# Reading a minibinder's interface with TssJ

A phenylalanine, side by side with a second one on a helix, marks this site on TssJ, a type VI secretion system lipoprotein from Pseudomonadota. Nearby target loops carry a mixture of charged and nonpolar side chains. The binder is an 84-residue miniprotein.

Target sequence: MLPVRLKQPDNQRRHPQGQCNKGDSVSHSDTVHSSYASRDPATQAPAHGRRGCLLAVAAATLLAACAAPEKPVTTPVTLTLVAAPDTNPDAQGRASPLVTRYYVLKAPGAFELADFFALQDKDTATLGADLVQREEVVLRPGEQRAVRMTLAADAKALGFTGAYRDLSHARWRQSATLTPGQPLNLTVTFGAQGIALTPR

Starting binder: SNWNKYTLKKEVPYKPKDDDDPDRYYEINIFLAENDDGDKKYRVLVFDIDEKKLDPELIDPSLEYDASLTEKEVLEKTIEELEQ

Folding the sequences together gives this model.
Amino acid sequence: MLPVRLKQPDNQRRHPQGQCNKGDSVSHSDTVHSSYASRDPATQAPAHGRRGCLLAVAAATLLAACAAPEKPVTTPVTLTLVAAPDTNPDAQGRASPLVTRYYVLKAPGAFELADFFALQDKDTATLGADLVQREEVVLRPGEQRAVRMTLAADAKALGFTGAYRDLSHARWRQSATLTPGQPLNLTVTFGAQGIALTPR
Amino acid sequence: SNWNKYTLKKEVPYKPKDDDDPDRYYEINIFLAENDDGDKKYRVLVFDIDEKKLDPELIDPSLEYDASLTEKEVLEKTIEELEQ
């Protein structure tokens, strides 16, 4: 009996908290006794100017607040993952489904230095702080799949692997550089000879 | 050391003893891996194949064996792991 990859536990165990930091004696009594024996302040000088001027100032400040967002640099990425009709051949030359992964990385170095089995078995430890995101996708021969991402500025590279039946004759690893803020449209073709990248 | 040189030594379908599903089997792929210093070891990938689903599953983790073993011994030890 082989060990099976553990399923993730239920997605949430958090309970809504009732009260947070309110264990002390409560002086939060409602002090909104409106109109404490107040009489109309008819003796106030007319300090209120025209409401139109106040509205114009308020509108200007609201527009400035809405019009000045801080925009973090992001990188739009579109991947087209393509399994060639002859991908991942078996010993008889027949195409096979391929277990693939793509990685979003802060730097390509650890990914490019790792061996296949380190990435397959221990990619989180192997990539360490470089790892931003990892996805596993099984592609069948002739299958095409689109992936769209909006990446943060610390994403500087993409890594791709395929668990080819014959790792010795297939290019099972490829990477691409990202320039933060520069959109990338990339076709990733998993063919019989390995992974080929075609930028668009 | 960089263990990036692989030679595929065997590719073997294996049907578990107590599995009577005709569409389920393992694919056992045995590689000889070599590092930059010329050291060698076996690495083994095992795919759980269900031909009805067409989506293989890699058995995690992969297997590793000493290079002094024969390919037959590596296969036999892999099968023992699969039958546990």
């Amino acid at each position: 009996m082989l060990p099976v990859r553990l399923k993730q536990p239920d997605n949430q165990r958090r309970h809504p908290q009732g009260q947070c930091n309110k264990g002390d004696s409560v002086s939060h009594s409602d002090t909104v006794h409106s109109s404490y024996a107040s009489r109309d302040p008819a003796t106030q000088a007319p300090a209120h100017g025209r409401r139109g001027c106040l509205l114009a100032v308020a509108a200007a400040t609201l527009l400035a607040a809405c019009a000045a967002p801080e925009k973090p640099v992001t990188t739009p990425v579109t991947l087209t993952l393509v399994a060639a009709p002859d991908t991942n051949p078996d010993a008889q030359g027949r195409a096979s489904p391929l277990v693939t992964r793509y990685y979003v990385l802060k730097a390509p170095g650890a990914f490019e230095l790792a061996d296949f089995f380190a990435l397959q078995d221990k990619d989180t430890a192997t990539l360490g702080a470089d790892l931003v995101q990892r996805e596993e996708v099984v592609l069948r021969p002739g299958e095409q799949r689109a992936v769209r991402m909006t990446l943060a500025a610390d994403a500087k590279a993409l890594g791709f692997t395929g668990a080819y039946r014959d790792l010795s004759h297939a290019r099972w690893r490829q990477s691409a550089t990202l320039t933060p803020g520069q959109p990338l449209n990339l076709t990733v073709t998993f063919g019989a000879q390995g992974i080929a990248l075609t930028p668009r | 050391s960089n263990w990036n040189k692989y030679t595929l030594k065997k590719e073997v379908p294996y049907k578990p003893k107590d599995d009577d599903d005709p569409d389920r089997y393992y694919e056992i792929n045995i590689f000889l891996a070599e590092n930059d210093d010329g050291d060698k070891k076996y690495r083994v990938l095992v795919f759980d194949i269900d031909e009805k689903k067409l989506d293989p599953e890699l058995i995690d983790p992969s297997l590793e064996y000493d290079a002094s073993l024969t390919e037959k011994e590596v296969l036999e030890k892999t099968i023992e792991e699969l039958e546990q």

Every structure and effect on binding described here comes from computation, not experiment. Substitutions are always in the binder, and each variant is compared with the reference, meaning the best design up to that point.

## The third strand and the helix

Q: Binder Leu45, on the third strand, rests against target Phe116 and Phe117. What does Leu45Pro do?

A: It is predicted to weaken binding greatly, and the starting design remains the reference. No reliable bound arrangement emerges. Proline lacks leucine's reach and a backbone NH, so it probably both uncovers the rings and disturbs the strand.

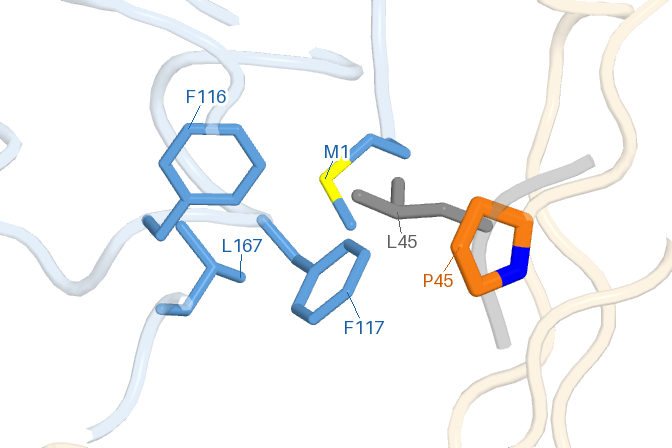
Leu45Pro, with the old side chain in gray, the new one in orange, and target residues including Phe116, Phe117 and Leu167 in blue. In every panel, a dashed line is a polar contact in that particular model; the discussion ignores those that don't recur across predictions.

Q: On the same strand, Phe47 only grazes target Ala163. How does Phe47Leu fare?

A: It ranks lower and is dropped. The leucine brushes target Val99, and the binder shifts position. The larger ring may help seat the binder despite making little direct contact.

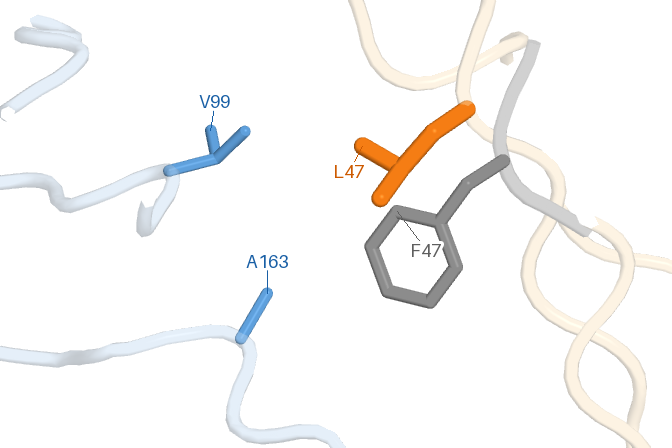
Phe47Leu beside target Val99 and Ala163.

Q: Third-strand Val44 lightly touches target Phe117, while Glu83, in the binder's helix, just reaches target Met1. What follows from Val44Phe/Glu83Leu?

A: The pair underperforms in silico and is not kept. Phe44 still only skims target Phe117, and Leu83 skims target Pro3. Binder Ser62 loses its packing against target Phe117 and a hydrogen bond to target Asp121. The added nonpolar bulk seems to find little to cover, though neither substitution can be blamed individually.

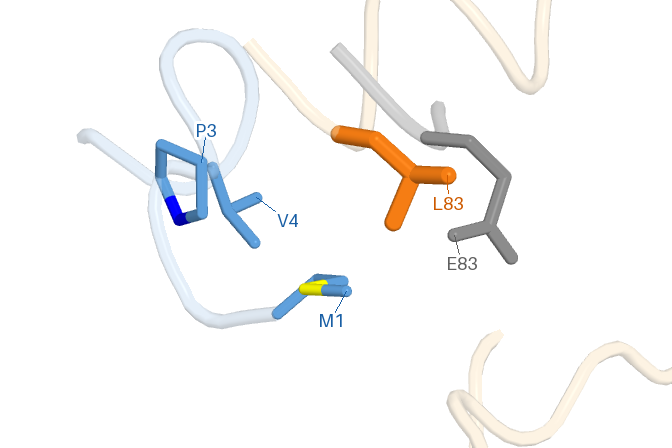
Glu83Leu near target Met1, Pro3 and Val4.

## The N-terminal loop and the first strand

Q: Trp3, in a binder loop, lies against target Asp115. What is the effect of Trp3Gly?

A: It is computed to be unfavorable, so tryptophan stays. Gly3 makes no lasting contact, and the binder moves. Binder Asn4 and Tyr6 gain hydrogen bonds to target Asp115, but Tyr6 leaves target Trp172 and binder Asp55 leaves target Val138. A bulky residue here may help set this reference's orientation.

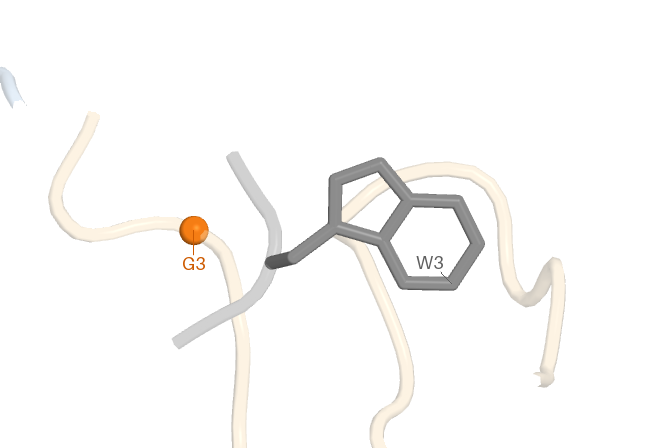
Trp3Gly, with the old binder laid onto the new pose and no target residue close enough to draw.

Q: First-strand Leu8 sits against target Asp166. Where does Leu8Ala rank?

A: It ranks lower and is set aside. Ala8 makes only glancing contact with target Arg165 and Ser168. Binder Glu11 and Phe31 gain packing against that arginine, and binder Tyr6 gains a backbone hydrogen bond to the serine, but these apparently cannot replace the surface that leucine covers.

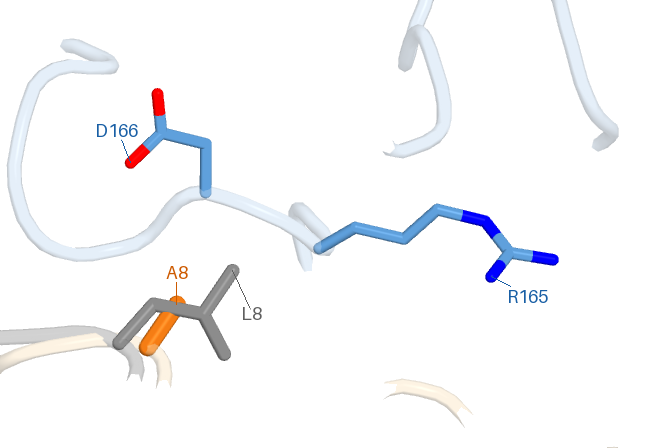
Leu8Ala beside target Arg165 and Asp166.

## The fourth strand and the loops

Q: Fourth-strand Leu54 leans on target Arg140. How does Leu54Asn compare?

A: It comes out ahead in the prediction and becomes the reference. Asn54 packs against target Pro97 and forms a backbone hydrogen bond with Arg140, although binder Asp55 loses its packing with target Val138. A smaller, polar residue may suit the charged neighbor and let the backbone settle within bonding distance.

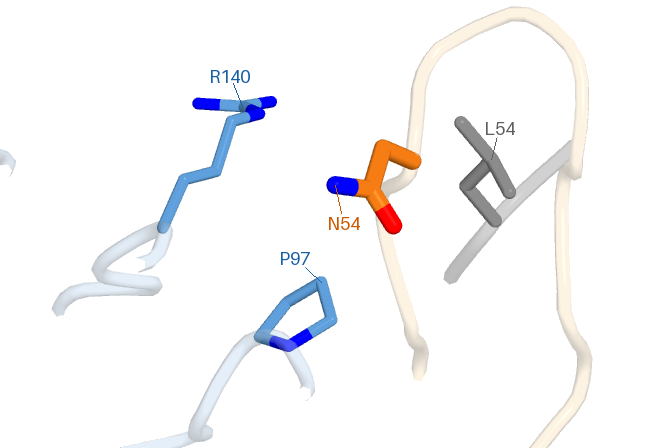
Leu54Asn with target Pro97 and Arg140.

Q: Lys17, in a binder loop, has no persistent contact with the target. What does the charge reversal Lys17Glu do?

A: It ranks about level with the reference and is not adopted. Glu17 also finds no steady partner, which probably explains why the charge matters so little.

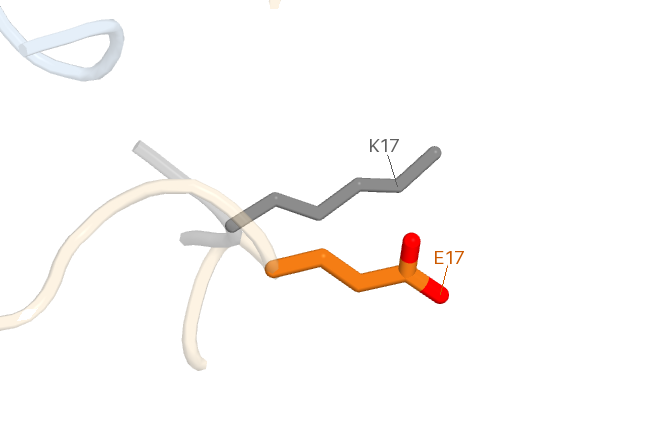
Lys17Glu, with no target residue near enough to show.

Q: Binder Trp3 still rests on target Asp115. What happens with another aromatic residue, in Trp3Tyr?

A: The variant comes out behind in the prediction and is discarded. The binder shifts, leaving Tyr3 in faint contact with target Leu167, Ser168 and Trp172. New contacts form elsewhere with target Arg165 and Leu167, but binder Tyr6 loses its hold on target Phe116 and Phe117. The cost may lie in that rearrangement more than in Tyr3 itself.

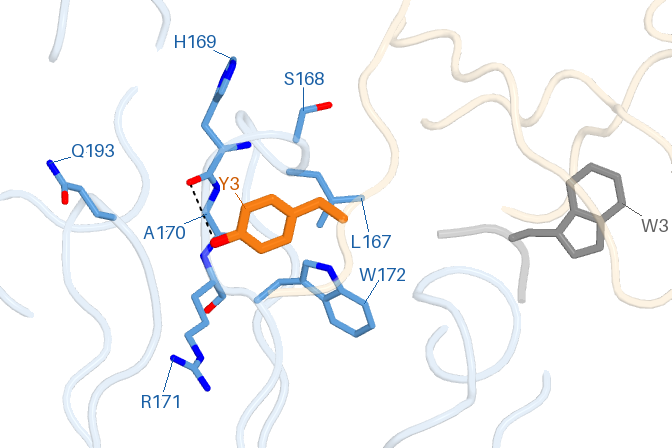
Trp3Tyr, with the old binder overlaid on the new pose, near target residues including Leu167, Ser168 and Trp172.

Q: Fourth-strand Pro56 nestles against target Pro97, Val99 and Val138, while binder Lys17 has no steady target partner. How does Lys17Glu/Pro56Ile fare?

A: It is predicted to strengthen binding greatly, and both substitutions join Leu54Asn in the reference. Ile56 packs against target Pro97 and Leu98, while Glu17 stays free. Binder Phe47 trades target Ala163 for Arg165, and binder Glu11 loses its salt bridge to that arginine. Since Lys17Glu alone is neutral, Pro56Ile probably supplies the gain. Isoleucine favors strands, restores a backbone NH and may fit this nonpolar patch better.

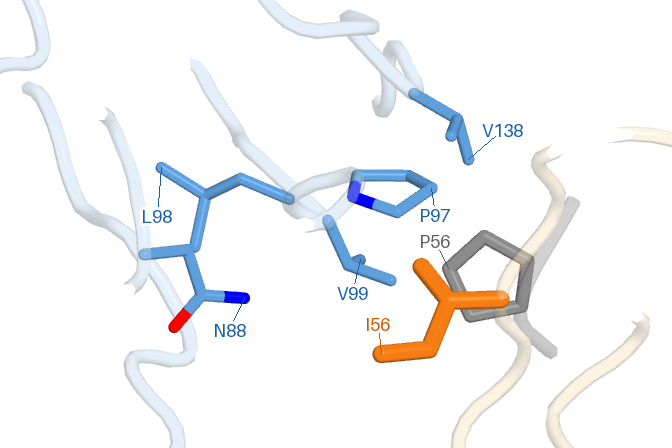
Pro56Ile among target Asn88, Pro97, Leu98, Val99 and Val138.

## The first and fourth strands at the target's helical patch

Q: First-strand Tyr6 contacts target Phe116, Phe117, Leu167 and Trp172 and hydrogen-bonds to the Phe116 backbone. Binder Leu8 covers target Asp166, and both binder residues make backbone hydrogen bonds with target Ser168. What does Tyr6Asp/Leu8Glu do?

A: It ranks far lower, and the reference stands. Neither new residue keeps a stable contact. The binder shifts, with its Trp3 moving onto the target's phenylalanine pair and its Ile56 leaving target Leu98. Aspartate is probably a poor match for the nonpolar cluster, and target Asp166 may repel the glutamate.

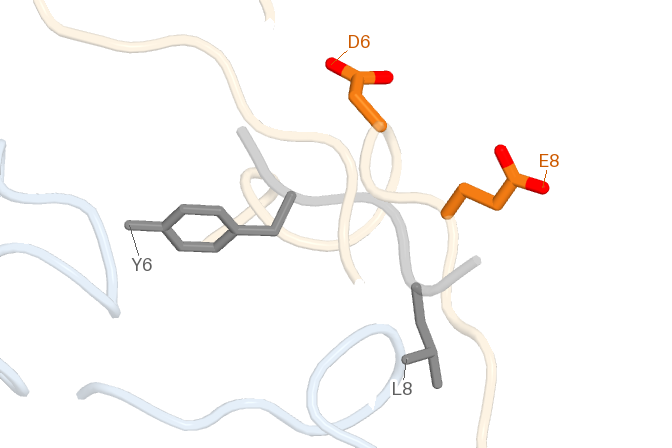
Tyr6Asp/Leu8Glu, with the old binder superimposed on the new pose and no target residue within drawing range.

Q: What about Tyr6Asp alone, replacing the ring that lies in that same target cluster?

A: It underperforms in silico, though less severely than the pair, and is also dropped. Asp6 retains only the backbone hydrogen bond to target Ser168, and binder Leu8 slips off target Asp166. Losing the ring's packing and its hydroxyl likely explains the cost. The comparison suggests that Leu8Glu adds harm in the double variant.

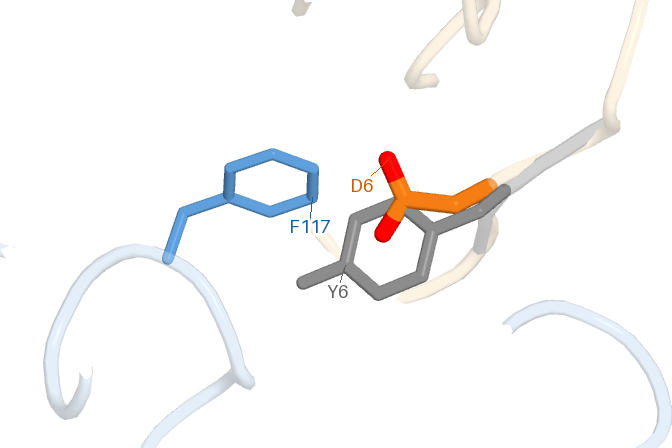
Tyr6Asp near target Phe117, with the old binder laid onto the new pose.

Q: Fourth-strand Leu58 lies along target Gln120. What results from Leu58Gln?

A: It is computed to be highly unfavorable, so leucine stays. Gln58 keeps the packing and adds a hydrogen bond to Gln120, but the binder moves and its Tyr6 loses target Phe116 and Phe117. Satisfying the new amide may draw the binder out of register, trading valuable aromatic packing for a polar contact.

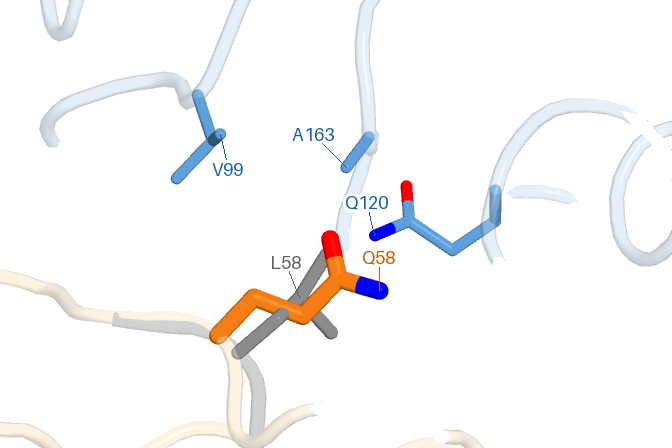
Leu58Gln with target Val99, Gln120 and Ala163.

## Around the target's charged side chains

Q: Binder Trp3 meets target Asp115, and first-strand Glu11 now only brushes target Ala91 and Arg165. How does Trp3Tyr/Glu11Gln compare?

A: The prediction is essentially unchanged, and so is the reference. Tyr3 grazes Asp115, Gln11 keeps the same light contacts, and binder Phe47 and Ile56 gain packing with target Ala163 and Arg165, respectively. Tyrosine is tolerated here despite its earlier cost, which could reflect either the newer reference or the accompanying Glu11Gln.

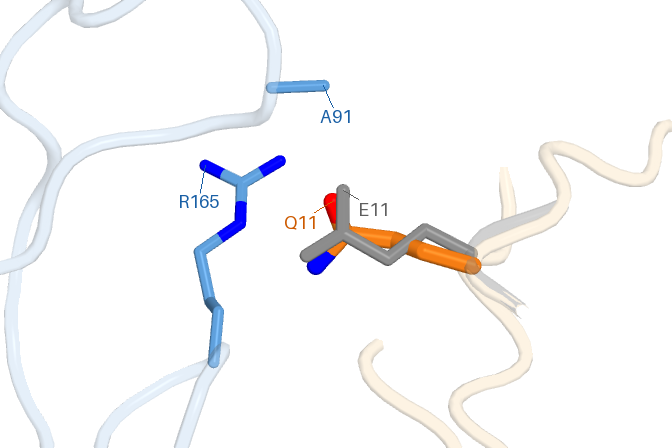
Glu11Gln beside target Ala91 and Arg165.

Q: Second-strand Phe31 covers target Asp166 and Leu167. Ser62, in a binder loop, touches target Phe117 and hydrogen-bonds to target Asp121. What does Phe31Arg/Ser62Pro do?

A: It comes out far behind in the prediction and is not kept. Arg31 forms a salt bridge with Asp166 and hydrogen bonds with target Ser168 and the Arg165 backbone. Pro62 packs against target Phe117, Gln120 and Asp121 without serine's hydrogen bonds. Meanwhile, binder Tyr6 loses target Phe116, and binder Trp3 loses target Asp115. The new contacts apparently cannot repay these losses, but each substitution's share is unknown.

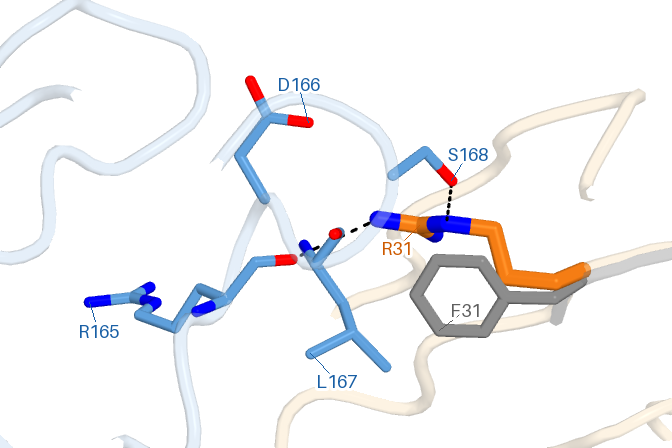
Phe31Arg with target Arg165, Asp166, Leu167 and Ser168, the old binder overlaid on the new pose.

Q: Asn2, in the binder's N-terminal loop, just reaches target Leu113. What is the effect of Asn2Ser?

A: It is computed to be about neutral and is not carried forward. Ser2 touches Leu113 just as lightly, suggesting that either small polar residue serves at this edge.

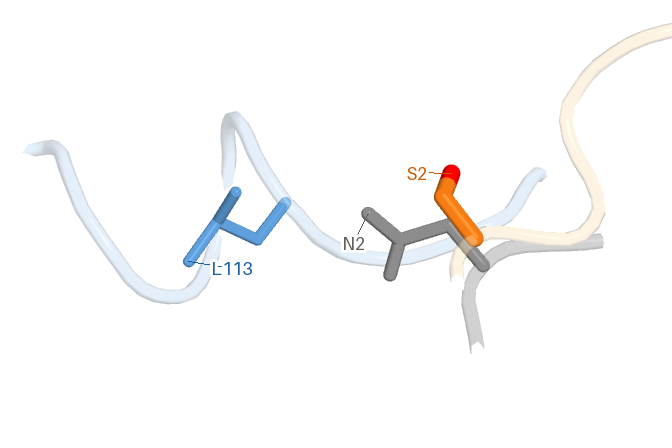
Asn2Ser near target Leu113.

Q: Third-strand Arg43 rests on target Phe117 and forms a salt bridge with target Asp121. Fourth-strand Asp55 forms another with target Arg140. How does Arg43Glu/Asp55Asn fare?

A: It performs about equally in silico, leaving the reference in place. Both salt bridges disappear, but Glu43 still lies against Phe117 and Asn55 hydrogen-bonds to Arg140. These charge pairs may add little net benefit, although opposing effects of the two substitutions cannot be excluded.

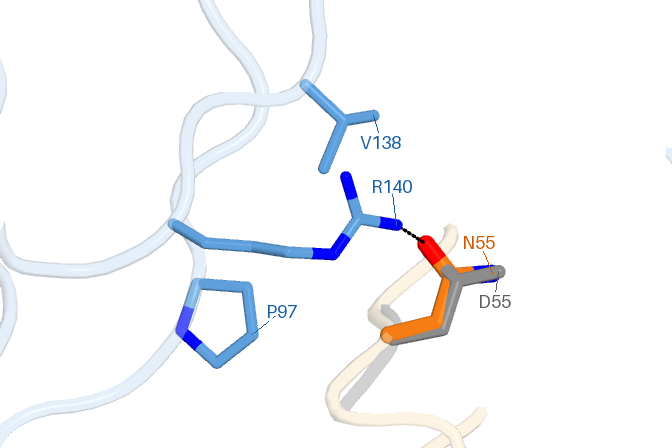
Asp55Asn with target Pro97, Val138 and Arg140, the old binder superimposed on the new pose.

## The whole interface

The best design carries Lys17Glu/Leu54Asn/Pro56Ile. It ranks far higher than the starting binder, and its interface is predicted with confidence.

Final binder: SNWNKYTLKKEVPYKPEDDDDPDRYYEINIFLAENDDGDKKYRVLVFDIDEKKNDIELIDPSLEYDASLTEKEVLEKTIEELEQ

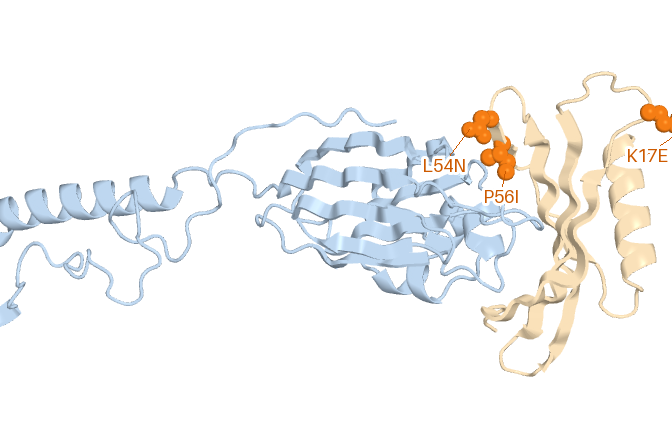
The final complex, with the target in pale blue, the binder in pale orange, and side chains that differ from the start as orange spheres.

The predictions favor a binder that keeps target Phe116 and Phe117 covered. On the binder, that means tyrosine at position 6, offering both a ring and a hydrogen bond, and leucine at 45. Leucines at 8 and 58 and phenylalanine at 47 are preferred to the replacements tried. Binder Phe31 and Ser62 also seem worth retaining, though they are tested only together.

The predicted gains come from the fourth strand: a small polar asparagine at 54 beside target Arg140, and a branched, nonpolar isoleucine at 56 against target Pro97 and Leu98. Tryptophan is the safest choice at binder position 3, while positions 2, 11, 17, 43 and 55 appear more forgiving.

The predictions disfavor proline at binder position 45, acidic residues at 6 and 8, and new polar contacts that come at the price of pulling binder Tyr6 away from the target's phenylalanines.